Client: A tryptophan in a loop stands out at this site on GemA, a regulatory protein from Neisseriaceae. I have a 70-residue minibinder for it.

The target sequence, possibly a single domain, is: MFEPQEDMAGQVKKIRALWLELHRLGAVRNPSELALAKFVKRMTGVDYQGWLDVDNASKVIEHLKKWVLRVVGTV

The starting binder is: PSPLSRHIDDFDREDEIYDRTLARLKTSPSGSPEAIAALKRRFEAMEAVYAKRFQELFAEEEARRAAQNQ

Structure prediction before any mutation:
Amino acid sequence: MFEPQEDMAGQVKKIRALWLELHRLGAVRNPSELALAKFVKRMTGVDYQGWLDVDNASKVIEHLKKWVLRVVGTV
Amino acid sequence: PSPLSRHIDDFDREDEIYDRTLARLKTSPSGSPEAIAALKRRFEAMEAVYAKRFQELFAEEEARRAAQNQ
């Protein structure tokens, strides 16, 4: 089996890490892959975070980073 | 739409129903702490079923894509 591109694997790992951080911060109720897939689909139309192209993955990452900053900045 | 896409949409609908029901219980005299806890337990059980099926559907799609790339 051919492995996916390193950049995409790294971006997906970053997205998952940010999602879990939002969960630890109390902003995200559900840390599961399904809940993340729902969020990603609503944001990009893509059914699974592992299938995001570079541009969409970057947009999701930036959105999640801003969300983290909002959560920590309002405490 | 693919089976995976439909599954995500189905869960999204269930999650929306849960959120509306929870909000109604929190503002209702009939919304006791026990009723809210029961709703949360039922949703968590249902969500676990959706999450398991999601992983199965994802694994099937990944296998299809890997076979096509050979």

Consultant: That tryptophan is target W51. Every structure and outcome here is computed by prediction, and none is measured. The starting binder has no reliable pose and is our first running best. Each trial mutates the running best.

Client: My colleague thinks D15W+F54Y+F58L+E62A binds more poorly than the start. Is that true?

Consultant: No, predicted binding is far stronger, and this becomes the running best. A defined pose appears. On the binder's first helix, W15 lies against target R29 and N30. On its second, Y54 rests on target L34 and Y48 and hydrogen-bonds to the backbone of target D47, which suits a ring tipped with a hydroxyl. Binder L58 meets target Y48 and W51, while A62 makes no lasting contact. The mutations share the credit.

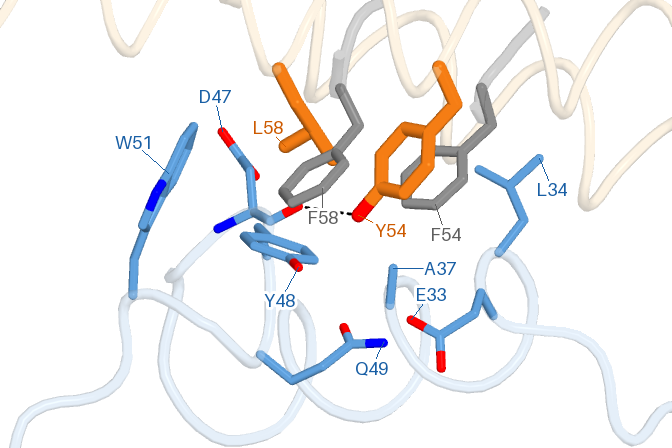
F54Y and F58L near target L34, D47, Y48 and W51, with old side chains gray, new ones orange and target residues blue. Only one of the repeated predictions is pictured each time, with dashes for its possible hydrogen bonds; the text follows the consensus of the predictions, so the two can differ.

Client: Does S2T+D19M+Y50D+E61A push affinity up or down?

Consultant: Down sharply, by prediction. Binder position 2, in a loop, loses its hydrogen bond to target D47, M19 gives up the salt bridge to target R29, and A61 hardly reaches target W51. Position 50 grazes target L34 either way. The losses probably add up.

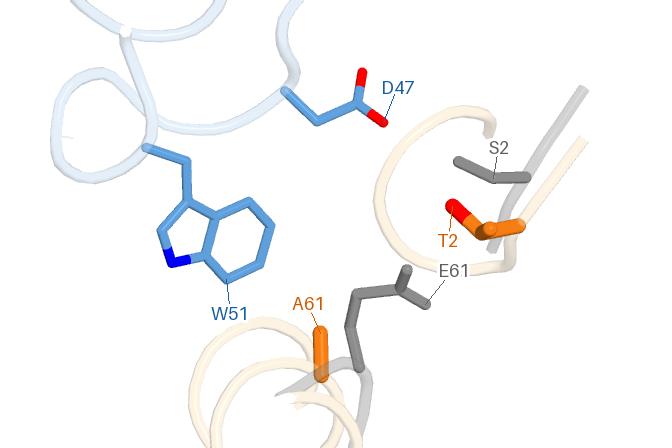
E61A and S2T with target D47 and W51.

Client: State how D12S+F43Y alters the interaction.

Consultant: The predicted interaction is enhanced, so both mutations are carried forward. Binder S12 still leans on target K38, without aspartate's salt bridge, and Y43 brushes target R29. Binder S5 gains a hydrogen bond to target D47, while W15 and D19 lose their hold on target R29. This mixed exchange does not clearly explain the gain.

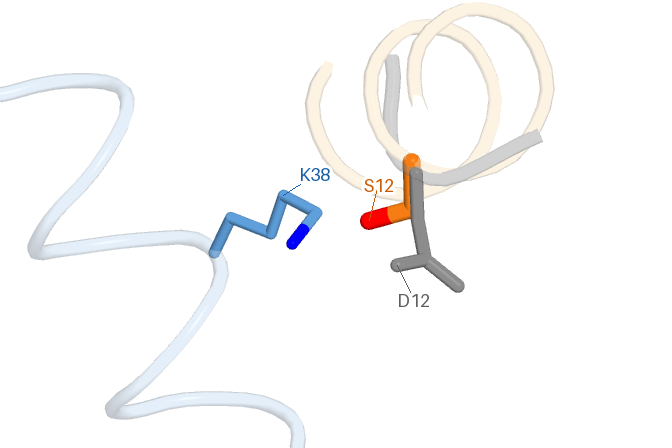
D12S beside target K38, with the old binder laid onto the new pose.

Client: How does F11L+R65M fare against the running best?

Consultant: It fares far worse in the prediction, with no dependable pose. Binder F11 lay against target L34 and K38, and R65 against target W51. Leucine may cover that patch less well than a ring, and methionine lacks the flat, charged group that suits a tryptophan face. Either could be responsible.

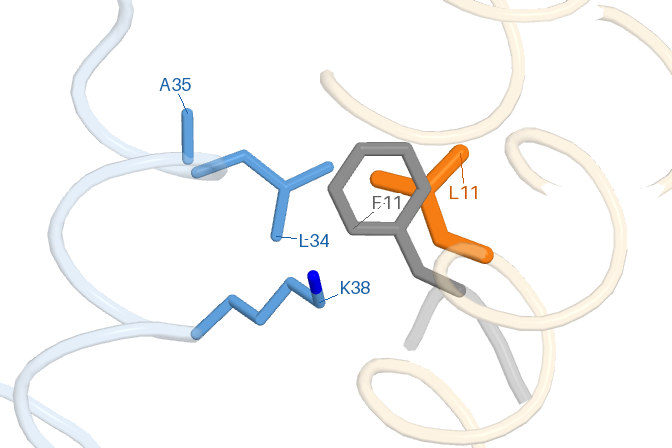
F11L with target L34, A35 and K38.

Client: Evaluate S5E+A51S: better binder, worse, or equivalent?

Consultant: A far worse binder, as modelled, and the pose becomes uncertain. Binder S5 hydrogen-bonded to target K41 and D47, with a backbone bond to K41 too, whereas binder A51 only skimmed target L34. I suspect glutamate is too long for that close fit, and its charge may repel target D47.

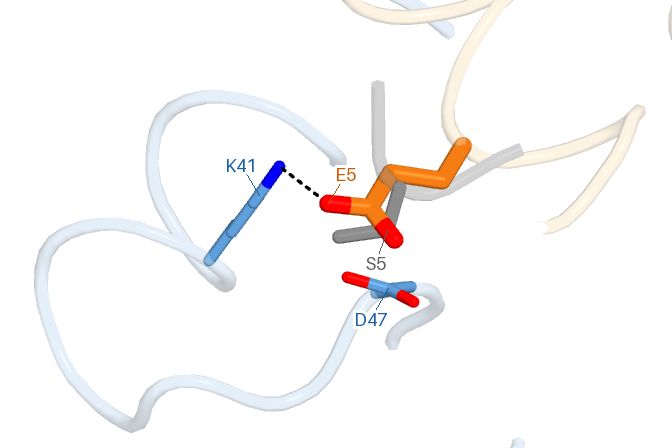
S5E with target K41 and D47.

Client: Is my colleague right that S12D+K40E binds more poorly than the running best?

Consultant: No, predicted binding is comparable, and the running best stays. Binder D12 keeps the contact with target K38 and pairs with target R42. E40, at a position previously out of steady contact, pairs with target R29. Added salt bridges bring no net benefit here, perhaps because water competes for these charges.

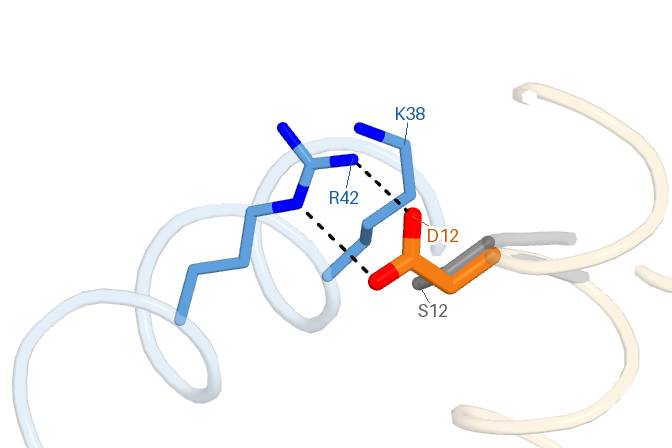
S12D with target K38 and R42.

Client: Which way does S5E+D9A move affinity?

Consultant: Far down, in the prediction, and the binder adopts another pose. Binder E5 keeps none of serine's hydrogen bonds, and A9 sits against target L34, whereas aspartate formed a salt bridge with target K41. Removing these partners of the lysine together plausibly frees the first helix to shift.

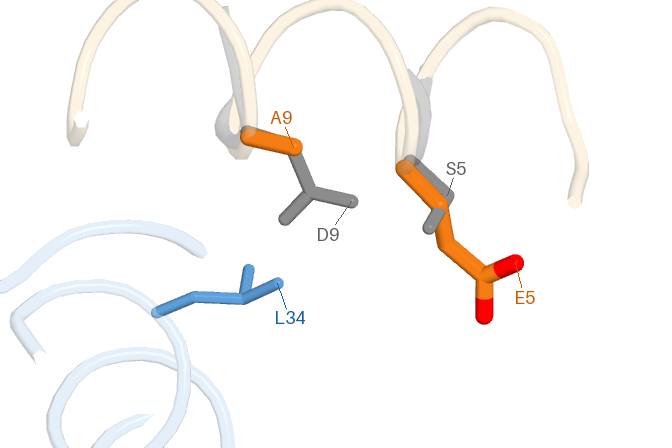
S5E and D9A with target L34, the old binder laid onto the new pose.

Client: What does S5Y+A62T do to the interaction?

Consultant: The computed interaction is greatly diminished, leaving no trustworthy pose. Tyrosine retains a hydroxyl but probably holds it too far out to copy binder S5's bonds to target K41 and D47. Binder A62 just reached target W51, so a bulkier threonine there may also contribute.

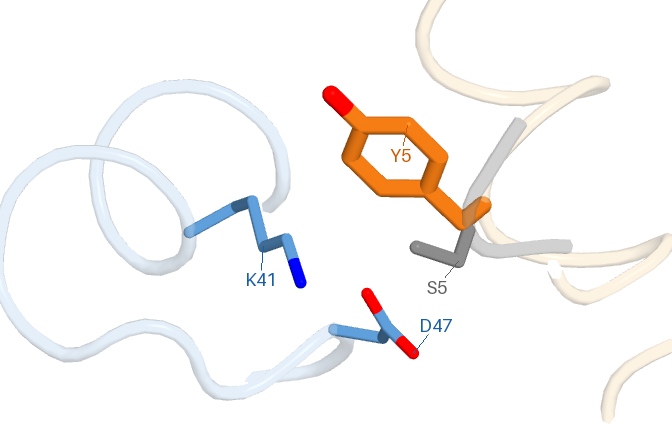
S5Y with target K41 and D47.

Client: How does S12A+Y18M+E44R+E61Q fare?

Consultant: Far worse, by prediction. Binder A12 and Q61 preserve the contacts with target K38 and W51, respectively, but positions 18 and 44 lose their light touch on target R29. Binder S5 also loses its backbone bond to target K41 and its bond to target D47, and W15 leaves target K38. An arginine at 44 might repel target R29, though the loosening is widespread.

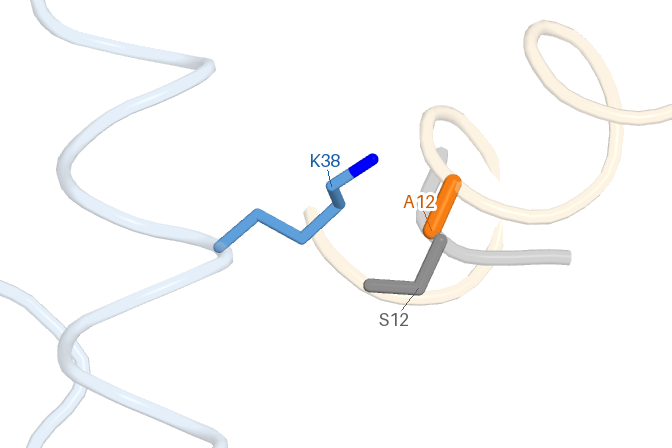
S12A beside target K38.

Client: Is E47Q+Y50K+Y54Q+L58F better, worse, or equivalent?

Consultant: Far worse as predicted, without a settled pose. Binder E47 had a salt bridge with target R29 and a hydrogen bond to target N30, and glutamine removes its charge. Binder Y54 covered target E33, L34 and A37, L58 met target Y48 and W51, and Y50 was marginal. Much of the second helix's contact face changes at once, so no single cause emerges.

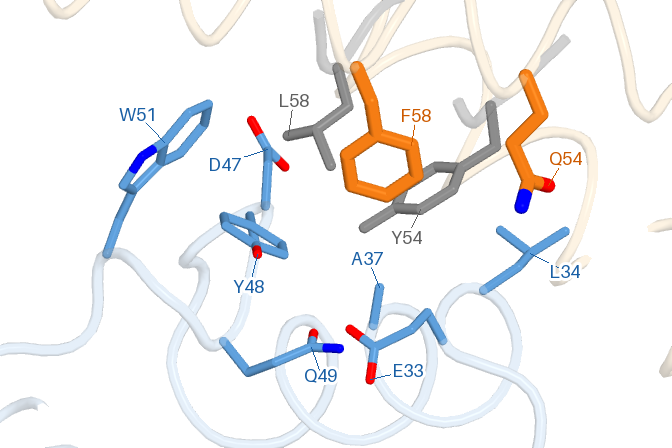
Y54Q and L58F near target L34, A37, Y48 and W51, with the variant laid onto the earlier pose.

Client: My colleague expects I8V+D9E+E47D+Y54R to weaken binding. Do you agree?

Consultant: Yes, predicted binding is far weaker, and no pose is convincing. Binder I8 fitted against target A37, K41 and D47, and valine is shorter. The acid swaps keep their charge but alter the reach toward target K41 and R29. Arginine at binder position 54 puts a charge where a ring covered target L34 and A37. Even the conservative mutations may matter, though none is isolated.

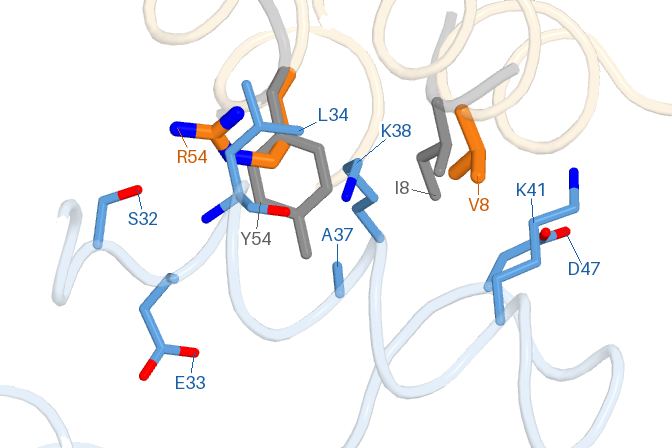
Y54R and I8V near target L34, A37, K41 and D47, with the variant laid onto the earlier pose.

Client: Does affinity rise or fall with W15Q+R65K?

Consultant: Neither, the prediction suggests, so the running best is unchanged. Binder W15 rested on target K38, while Q15 only skirts target R29 and K38. Binder K65 still lies on target W51, and S5 loses its bond to target D47. Apparently that bond and the bulk at 15 are dispensable, and lysine can stand in at 65.

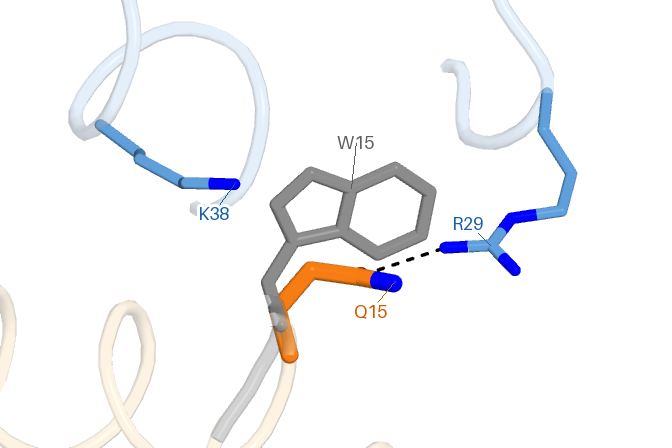
W15Q with target R29 and K38.

Client: How does I8V+Y43S+Y50R+L58M change the interaction?

Consultant: It is greatly diminished in the model. Binder V8 keeps target K41 but loses A37 and D47, and M58 keeps target Y48 but loses W51. Binder S43 falls away from target R29, and position 50 remains marginal. Binder F11 picks up target A35, and W15 target R29 and N30, but these seemingly cannot offset the thinner packing at 8 and 58.

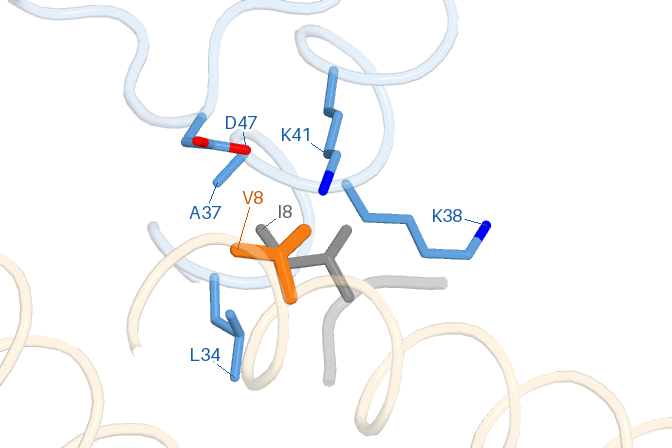
I8V with target A37, K41 and D47.

Client: How does E14Q+W15D compare with the running best?

Consultant: It is predicted to fare better and becomes the running best. Binder D15, the starting residue restored, forms salt bridges with target R29 and K38, while position 14 has no steady contact before or after. Binder Y18 now rests on target R29, D19 pairs with it again, and E47 hydrogen-bonds to target S32. An acid between positive side chains is the likely reason, although E14Q could help indirectly.

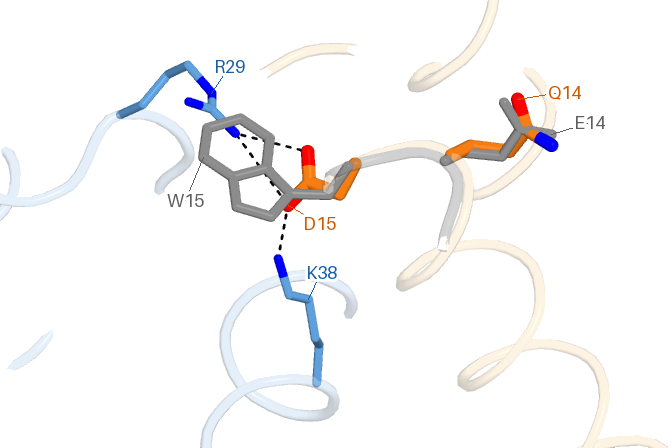
W15D and E14Q with target R29 and K38.

Client: Evaluate S5K+F11W+D15Y+R65I for me.

Consultant: A far worse binder by prediction, with no reliable pose. Binder K5 puts a positive charge where serine bonded to target K41, and Y15 cannot form salt bridges with target R29 and K38. Binder W11 may crowd target L34 and K38, and I65 may fall short of target W51. Any of these could contribute.

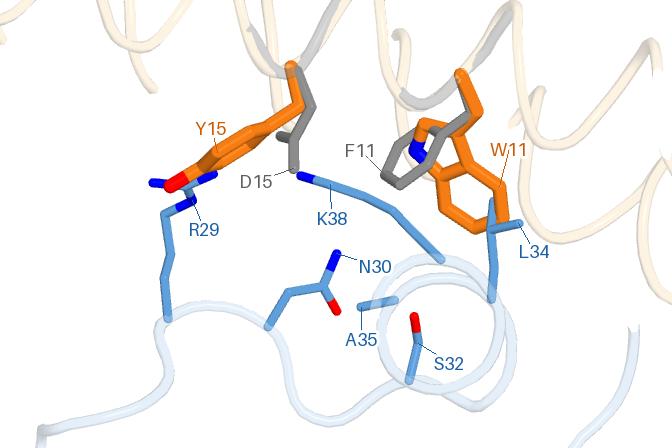
D15Y and F11W near target R29, L34 and K38, with the variant laid onto the earlier pose.

Client: Does Y43F+E61K bind more poorly, as my colleague thinks?

Consultant: Yes, the prediction agrees with your colleague. Binder K61 lies on target W51 as glutamate did. Binder F43 still brushes target R29 but no longer N30. Such small contact changes leave the drop largely unexplained.

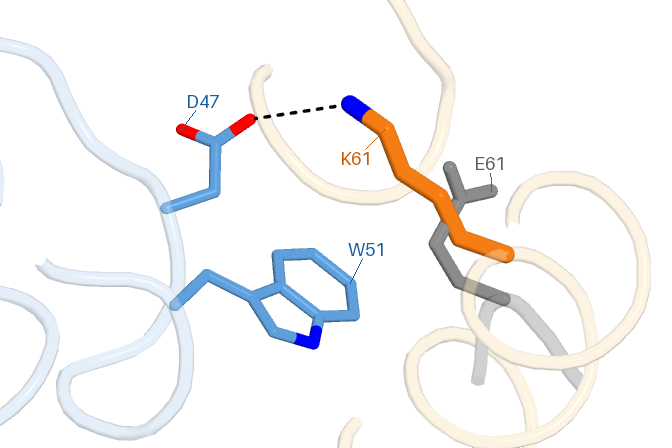
E61K with target D47 and W51.

Client: Does Y43F+L58K send affinity up or down?

Consultant: Down, as computed. Binder K58 keeps the contacts with target Y48 and W51 and adds a salt bridge to target E33, which binder Q55 now hydrogen-bonds to as well. Binder F43 grazes target R29 and N30 as tyrosine did. The contacts do not explain the decline. Y43F is shared with the previous trial, so the hydroxyl may matter, but it is never changed alone.

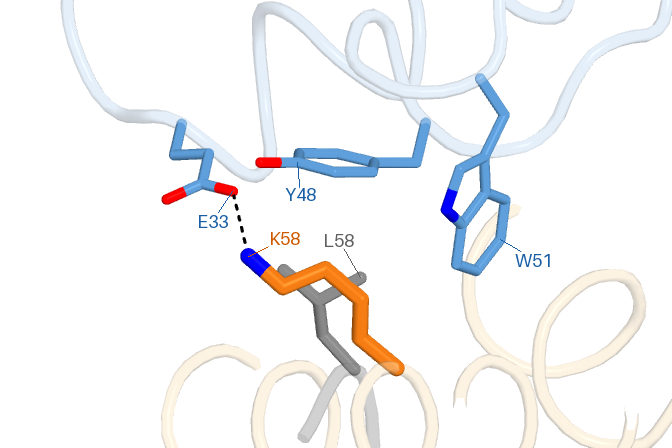
L58K with target E33, Y48 and W51.

Client: Which design is best overall?

Consultant: The one reached with E14Q+W15D. It differs from the start by D12S+E14Q+F43Y+F54Y+F58L+E62A and has a confidently modelled interface, with far better predicted binding.

Its sequence is: PSPLSRHIDDFSRQDEIYDRTLARLKTSPSGSPEAIAALKRRYEAMEAVYAKRYQELLAEEAARRAAQNQ

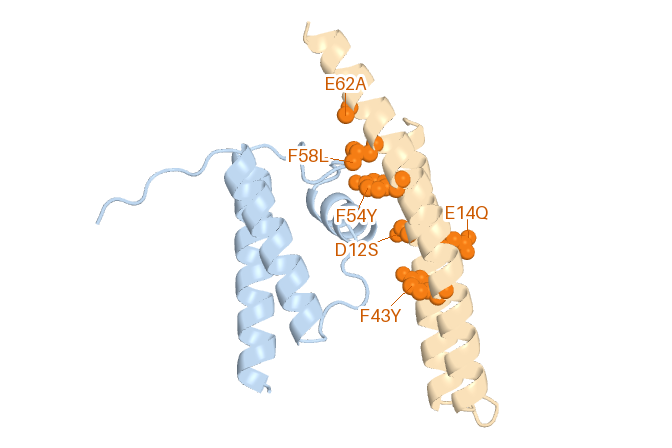
The whole final complex, target pale blue and binder pale orange, with side chains that differ from the start as orange spheres.

Client: What does this target want from a binder?

Consultant: The predictions favor acids placed against its positive side chains: binder D9 at target K41, D15 between target R29 and K38, and D19 at target R29, alongside binder Y18. Binder E47 supplies hydrogen bonds to target N30 and S32. At binder position 5 they favor a small serine bonding to target K41, since every variant with a larger residue there is predicted to fare far worse.

They also favor fitted nonpolar packing: binder I8 against target K38, K41 and D47, F11 on target L34 and K38, and Y54 over target E33, L34 and A37. Target W51 is surrounded by binder L4, L58, E61 and a long, positive side chain at 65, with L58 also meeting target Y48.

Because the mutations come in groups, each preference is an inference. The predictions argue against enlarging binder S5, shortening I8, replacing the rings at 11 and 54, dropping the hydroxyl at 43, or counting on an extra salt bridge to improve binding.